Biochemist: The target is a phage tail assembly protein from Oscillatoriales: MNQENFAYTTFPFSLPKGLLDDQGKCHQEGVMRSTTGKDEIILQQDSRCWENPSYGLLVRLSQVIVRVGELTQITPELLEGLFLLDWQYLLNFYNSINPPEAALSLEGE

The starting design is a 79-residue minibinder: SEERRRKLAEYAERLEEMAESGEFTFREALEVLREVRRLIEDGESAEARSRFRQKLLYMAKFGRAGIREIARLIREMIS

Backbone model:
């Protein structure tokens, strides 16, 4: 099922290791869209994310990744299978297209 | 208390290996952190629990670097 990927600006990426699907196939290429302020606020207000903030980030990435290779249904469960090297890559990529609010950051120094 | 400290030391070492190699999946890291949280919430002060929760927020934003900080915090707790 294709969502509105042609209605959004998307940014292509290539994973260093690749995401393994349930058939064992490795997918390295994908596209990501920018996040919205609404998505950010909802995630920051979710008390479950305070208990496990890494899961909140999985949800956030699943909302903005349009596809990885042939995979178009990107769920938090699918993304749990990312290698940590790919995870770090995606965090950097996400931040490059979604500039941080530096004035609100505690880690700027 | 001795067994708890031993388990925490083992988890700290495992987290350090995961951060250094990057060959482990995110799911595997979450499983380790879930066990560490259980041990910390039953055996540490409210201040230690709060600091651990704060470092989990760092892990969400910084990936491998955040995992290193959590391992460092664990080693401080059991030293």
């Amino acid at each position: 099922m294709n969502q509105e990927n042609f209605a959004y600006t998307t940014f292509p990426f290539s994973l260093p290791k690749g995401l393994l699907d349930d058939q064992g196939k490795c997918h390295q290429e994908g596209v990501m869209r920018s996040t919205t302020g609404k998505d950010e606020i909802i995630l920051q207000q979710d008390s479950r994310c305070w208990e496990n903030p890494s899961y909140g980030l999985l949800v956030r990435l699943s909302q903005v990744i349009v596809r990885v290779g042939e995979l178009t249904q990107i769920t938090p469960e699918l993304l749990e299978g990312l290698f940590l090297l790919d995870w770090q890559y995606l965090l950097n990529f996400y931040n490059s297209i979604n500039p941080p609010e530096a004035a609100l950051s505690l880690e700027g120094e | 208390s001795e067994e708890r400290r031993r388990k925490l030391a083992e988890y700290a070492e495992r987290l350090e290996e995961m951060a250094e190699s990057g060959e482990f999946t995110f799911r595997e890291a979450l499983e380790v952190l879930r066990e560490v949280r259980r041990l910390i919430e039953d055996g540490e002060s409210a201040e230690a629990r709060s600091r651990f929760r704060q470092k989990l927020l760092y892990m969400a934003k910084f990936g491998r670097a955040g995992i290193r900080e959590i391992a460092r915090l664990i080693r401080e707790m059991i030293s």

What does the site look like?

Structural biologist: The binder's loop between helices 1 and 2, together with the start of helix 2, forms backbone hydrogen bonds with target Glu80, Leu82, Leu84 and Leu85. Binder Phe26 sits among target Ser54, Leu58, Glu80, Leu84 and Trp87, while helix 3 covers target Pro53 and Ser54. Binder Glu23 and Arg27 form salt bridges with target Lys17 and Glu80, respectively. All structures and binding outcomes here are computed, not measured.

Biochemist: With that design as the baseline, what does the binder mutation Phe26Tyr do?

Structural biologist: It is predicted to be neutral. Tyrosine loses target Ser54 but keeps the other packing partners and the backbone hydrogen bond, suggesting that this patch accommodates either aromatic ring.

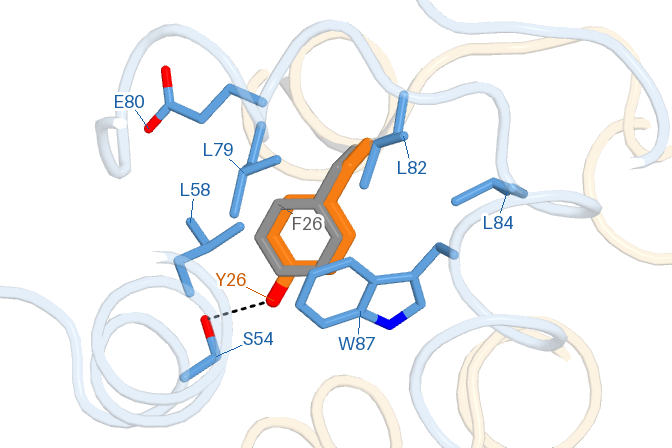
Phe26Tyr, with the old side chain gray, the new one orange, and target residues including Leu58, Leu84 and Trp87 blue. Throughout, dashed lines are the polar contacts of just the one model drawn; the text follows the consensus of the predictions, so the two can differ.

Biochemist: What about Met18Leu/Leu56Asn?

Structural biologist: The prediction is neutral. In helix 1, position 18 gives up a faint contact with target Leu84; in helix 3, either residue at 56 only grazes target Ser54. There seems little to lose.

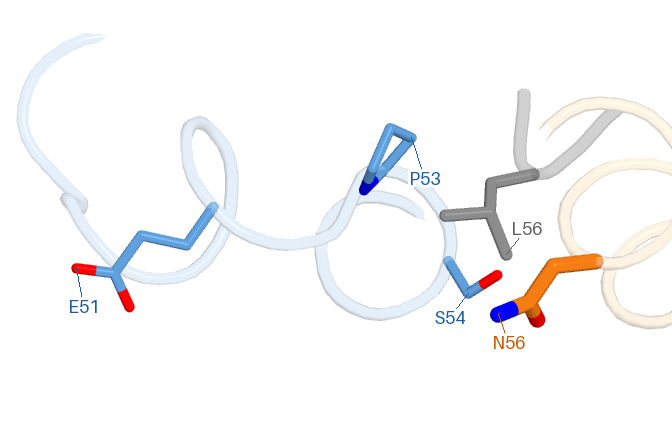
Leu56Asn near target Glu51, Pro53 and Ser54.

Biochemist: And Phe26Arg?

Structural biologist: That is predicted to be deleterious. The variant cannot be placed reliably on the target, so its contacts are unknown. A charged side chain probably suits the hydrophobic patch around target Leu58, Leu84 and Trp87 poorly.

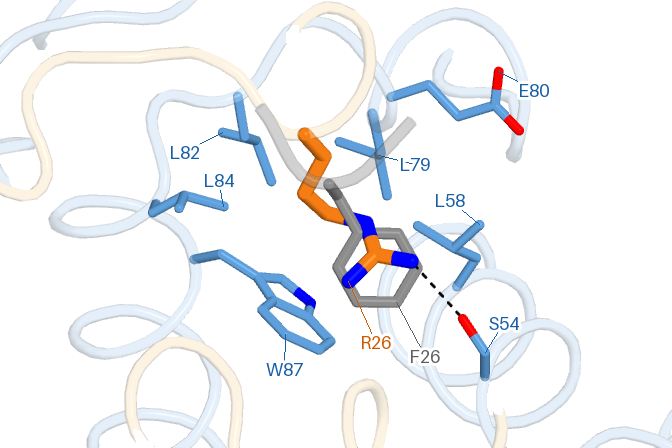
Phe26Arg with target Leu58, Leu84 and Trp87.

Biochemist: How does Leu30Phe, in helix 2, fare?

Structural biologist: It comes out neutral in the prediction. Leucine skims target Asn52 and Ser54, whereas the larger ring rests against Asn52. Binder Thr25 gains target Phe83, but binder Phe26 loses target Leu84, so the changes may cancel.

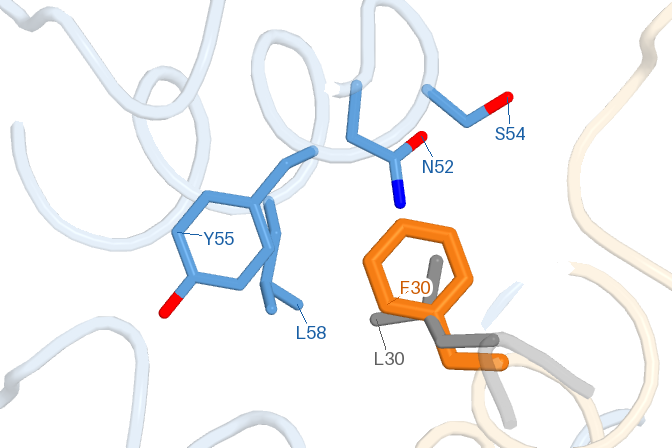
Leu30Phe beside target Asn52 and Ser54.

Biochemist: What happens with Arg27Tyr?

Structural biologist: A deleterious effect is predicted, with no dependable binding arrangement. Arginine forms a salt bridge with target Glu80 and a hydrogen bond to the backbone of target Glu77. Tyrosine lacks the positive charge that this acidic spot appears to favor.

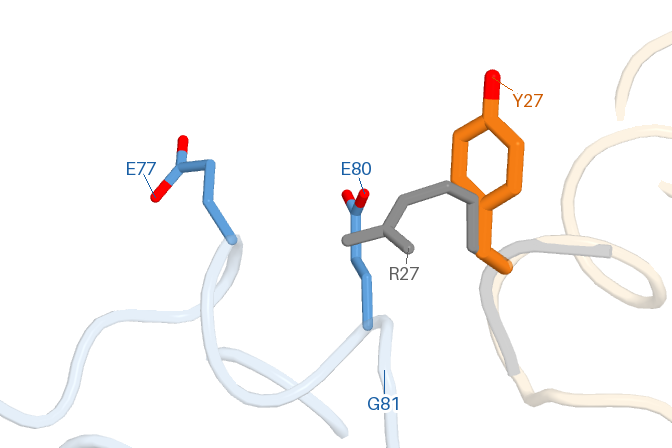
Arg27Tyr with target Glu77, Glu80 and Gly81.

Biochemist: And Ala60Gln/Met77Ile?

Structural biologist: The pair is predicted to be neutral. Alanine lies against target Pro53 and Ser54, while glutamine only brushes target Leu57. Other contacts may compensate, including binder Leu30 reaching target Glu80. Position 77, in helix 4, has no lasting contact either way.

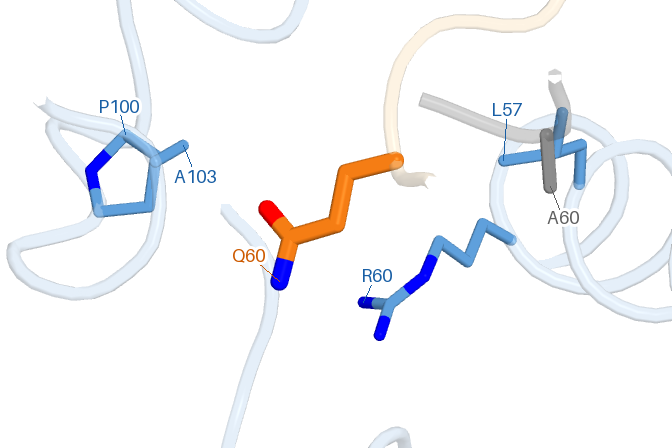
Ala60Gln near target Leu57, Arg60 and Pro100, with the old binder laid onto the new pose.

Biochemist: What about Thr25Asp/Phe26Arg?

Structural biologist: This variant is predicted to be deleterious, and its placement is uncertain. It replaces both the threonine touching target Gly81 and Leu82 and the neighboring aromatic ring. Phe26Arg is unfavorable alone, so the aspartate need not be to blame.

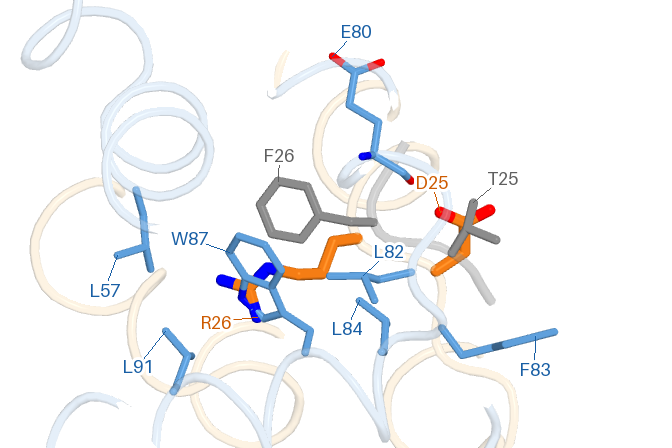
Thr25Asp/Phe26Arg laid onto the earlier design's pose, near target Leu82, Phe83, Leu84 and Trp87.

Biochemist: How about Gly22Ile/Met59Ser?

Structural biologist: The prediction is deleterious, without a trustworthy pose. Binder Gly22 hydrogen-bonds to the backbone of target Leu85, and a branched residue might distort that loop. Serine also shortens the helix 3 side chain that meets target Ser54. Either mutation could be responsible.

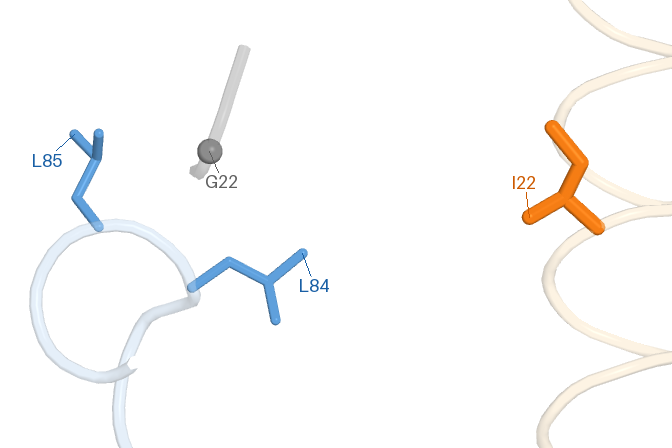
Gly22Ile near target Leu84 and Leu85, with the variant laid onto the earlier design's pose.

Biochemist: What does Leu30Ser/Arg37Tyr do?

Structural biologist: It is expected to be neutral. Both helix 2 positions lose touch with the target, including arginine's hydrogen bond to the Glu51 backbone. That bond may be dispensable, or offset by new contacts such as binder Ala60 with target Trp87.

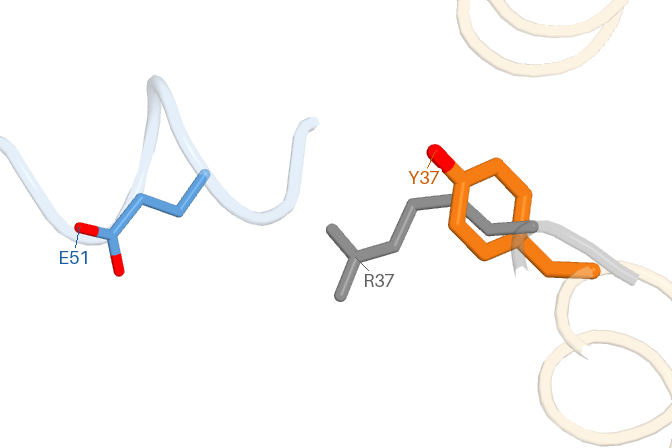
Arg37Tyr and target Glu51.

Biochemist: And the charge reversal Arg64Glu, in helix 4?

Structural biologist: Also predicted to be neutral, leaving the starting design as the baseline. Arginine lightly touches target Leu84, Leu85 and Gln88; glutamate just grazes Gln88. Neither forms a salt bridge with the target, which may explain the tolerance.

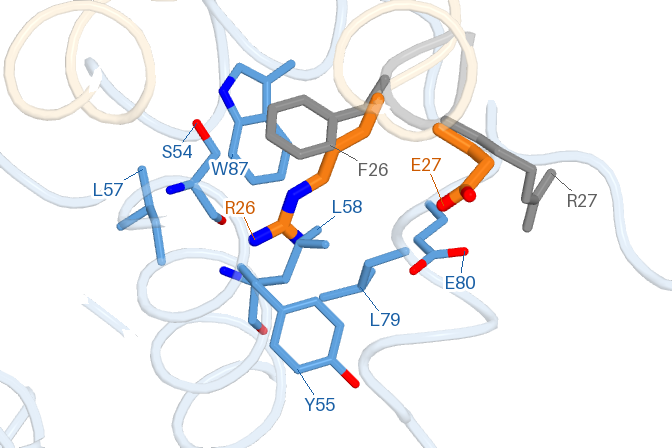
Arg64Glu near target Leu84, Leu85 and Gln88.

Biochemist: What about Phe26Arg/Arg27Glu?

Structural biologist: It is predicted to be deleterious, and no convincing complex emerges. Besides removing the aromatic ring, it puts a negative charge where arginine pairs with target Glu80. Repulsion is plausible, although Phe26Arg alone could account for the result.

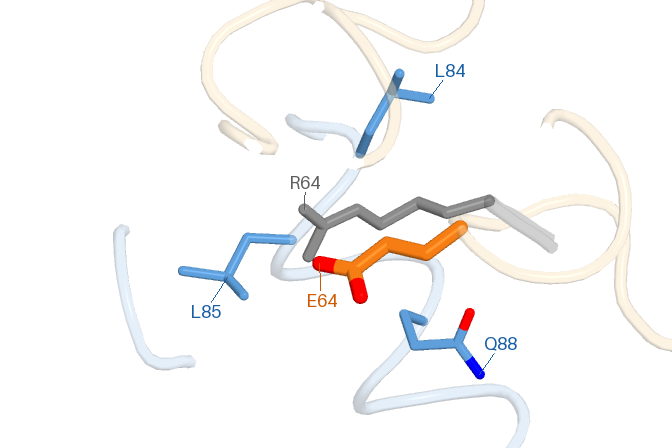
Arg64Glu near target Leu84, Leu85 and Gln88.

Biochemist: How does Phe24Met/Ala60Ser fare?

Structural biologist: It is predicted to be beneficial and becomes the baseline. In the loop, methionine keeps the backbone hydrogen bond to target Leu84. Serine sits more loosely than alanine against target Pro53 and Ser54. Meanwhile, binder Met59 gains target Trp87, binder Leu30 gains target Glu80, and binder Thr25 trades target Leu82 for Phe83. The benefit may come from this repacking, but neither mutation can be credited alone.

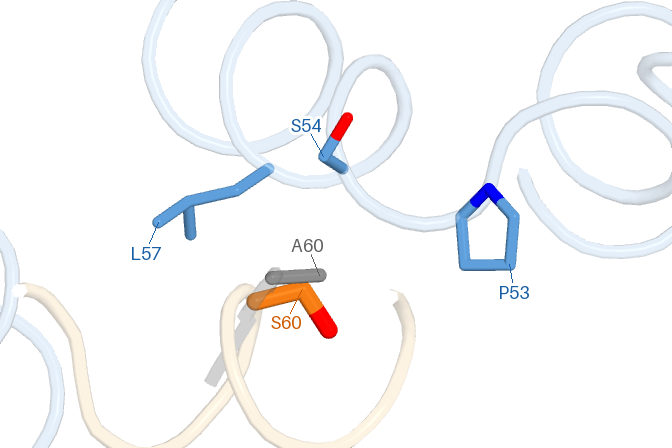
Ala60Ser beside target Pro53, Ser54 and Leu57.

Biochemist: From that baseline, what does Thr25Pro/Arg37Lys do?

Structural biologist: The predicted effect is beneficial, so both mutations carry forward. Threonine's packing against target Gly81 and Phe83 gives way to lighter contacts, and lysine loses arginine's hydrogen bond to target Glu51. The contacts do not explain the gain. Proline might stiffen the loop just before helix 2, but its contribution is not isolated.

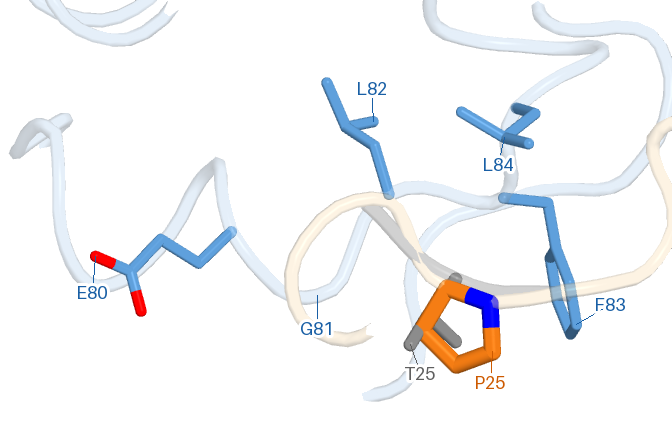
Thr25Pro alongside target Glu80 through Leu84.

Biochemist: And Leu56Ala/Lys61Arg, both in helix 3?

Structural biologist: Together they are predicted to be deleterious. Alanine still meets target Pro53. Arginine keeps the backbone hydrogen bond to target Asn95 and reaches target Pro100, but also approaches target Arg60. Like-charge repulsion could be the cost, as could alanine's smaller hydrophobic surface.

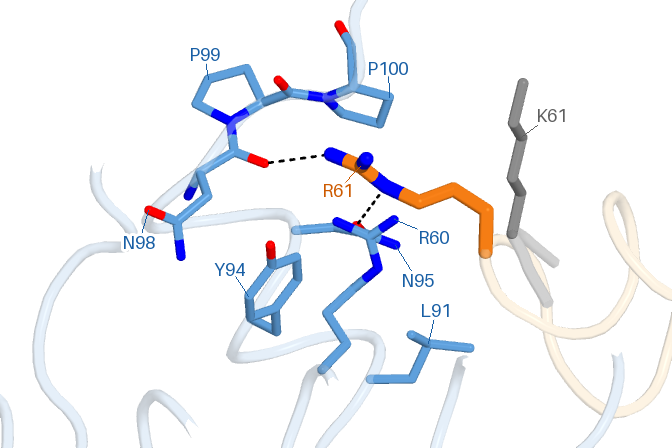
Lys61Arg among target Arg60, Asn95 and Pro100.

Biochemist: What happens with Phe62Ser/Ile67Asn?

Structural biologist: It is predicted to be strongly deleterious, with no reliable docking. In the baseline, binder Ile67 in helix 4 lies against target Leu84 and Trp87, while binder Phe62 skims target Gln88 and Leu91. Making both polar probably removes hydrophobic packing and may also destabilize the binder's fold.

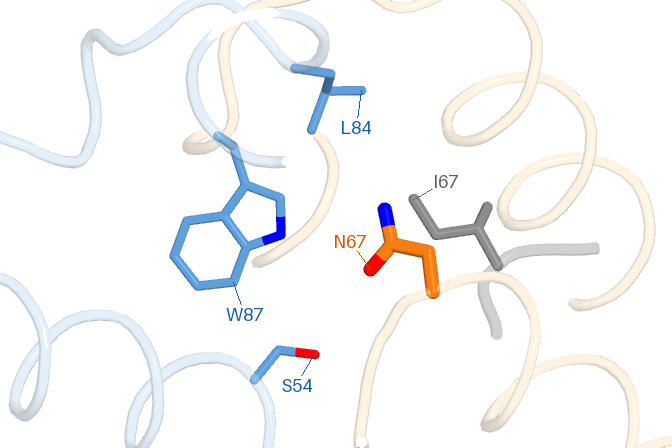
Ile67Asn with target Ser54, Leu84 and Trp87.

Biochemist: How about Arg53Tyr/Phe62Asn?

Structural biologist: This variant is computed to be deleterious. Tyrosine exchanges arginine's hydrogen bond to the target Trp50 backbone for contact with Pro53, and asparagine meets target Pro100. The binder shifts, separating its Met59 from target Trp87 and breaking its Arg64 backbone hydrogen bond to target Gln88. The new contacts apparently fail to cover those losses.

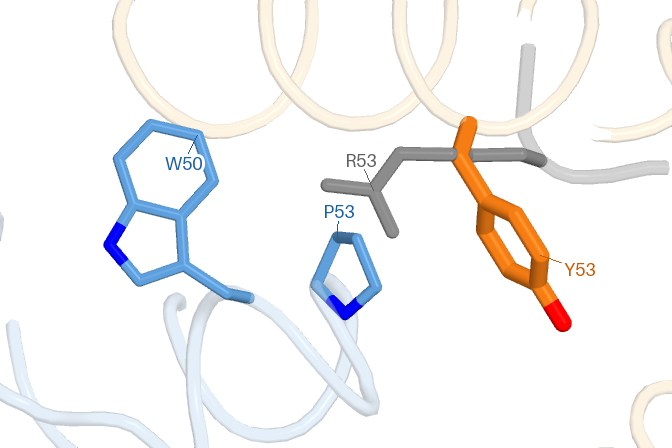
Arg53Tyr beside target Trp50 and Pro53.

Biochemist: And Phe26Leu/Ser60Val?

Structural biologist: Deleterious, according to the prediction. Leucine still reaches target Leu58, Leu84 and Trp87, and valine settles against target Gly56. However, the pose moves, and binder Gly22, Met59 and Arg64 lose interactions with target Leu84, Trp87 and Gln88, respectively. A change of shape at either position could cause that movement.

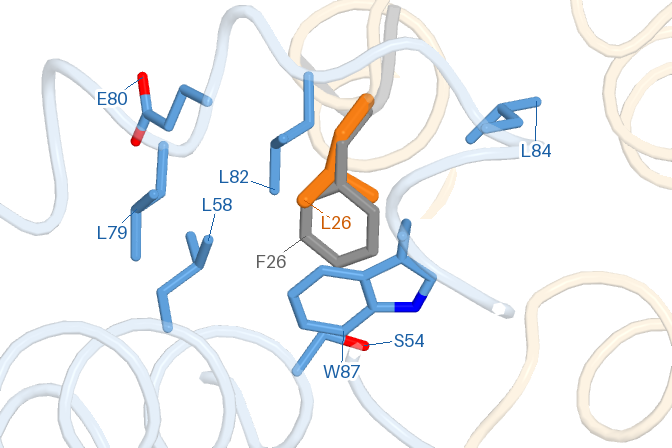
Phe26Leu among target Leu58, Glu80, Leu84 and Trp87.

Biochemist: What does Ala29Leu, in helix 2, do?

Structural biologist: It is predicted to be strongly beneficial and becomes the baseline. Alanine scarcely reaches target Leu84, whereas leucine presses against both Leu84 and Trp87. Binder Pro25 and Phe26 gain packing with target Gly81 and Glu80, respectively, though binder Ile67 loses Leu84. The longer nonpolar side chain probably fills spare room at the hydrophobic patch.

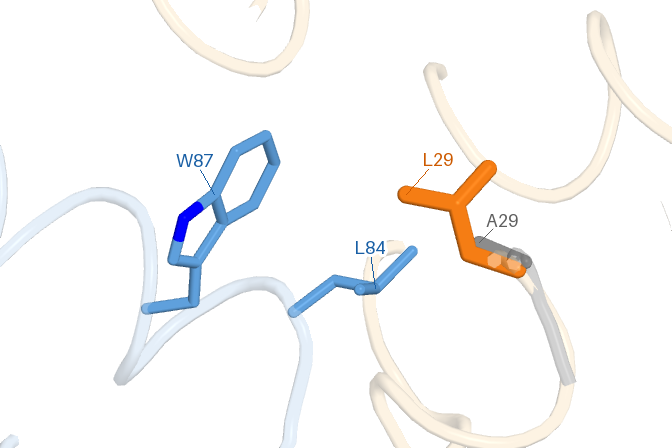
Ala29Leu with target Leu84 and Trp87.

Biochemist: Which design is best overall?

Structural biologist: The one carrying Phe24Met/Thr25Pro/Ala29Leu/Arg37Lys/Ala60Ser, which has a confidently modelled interface and is predicted to be far better than the start: SEERRRKLAEYAERLEEMAESGEMPFRELLEVLREVKRLIEDGESAEARSRFRQKLLYMSKFGRAGIREIARLIREMIS

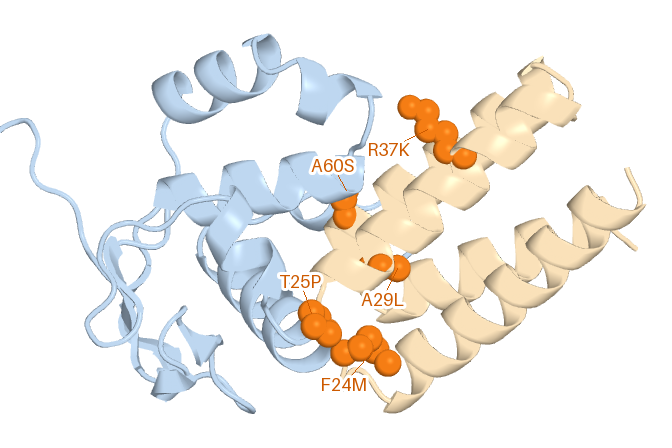
The final complex, with the target pale blue, the binder pale orange, and side chains that differ from the start as orange spheres.

Biochemist: So what does this target want from a binder?

Structural biologist: The predictions favor hydrophobic coverage of target Leu84 and Trp87: an aromatic ring at binder position 26 and leucine at 29, probably supported by Met59 and Ile67. They also favor binder Arg27 beside target Glu80, and a loop that preserves the backbone hydrogen bonds from positions 22 and 24. Binder Met24 with Ser60, and Pro25 with Lys37, are supported only as pairs. Positions 30 and 64 appear tolerant in the starting design.

They disfavor arginine at binder position 26 and tyrosine at 27. Paired mutations also suggest avoiding bulk at 22, polar residues at 62 and 67, and a positive charge close to target Arg60.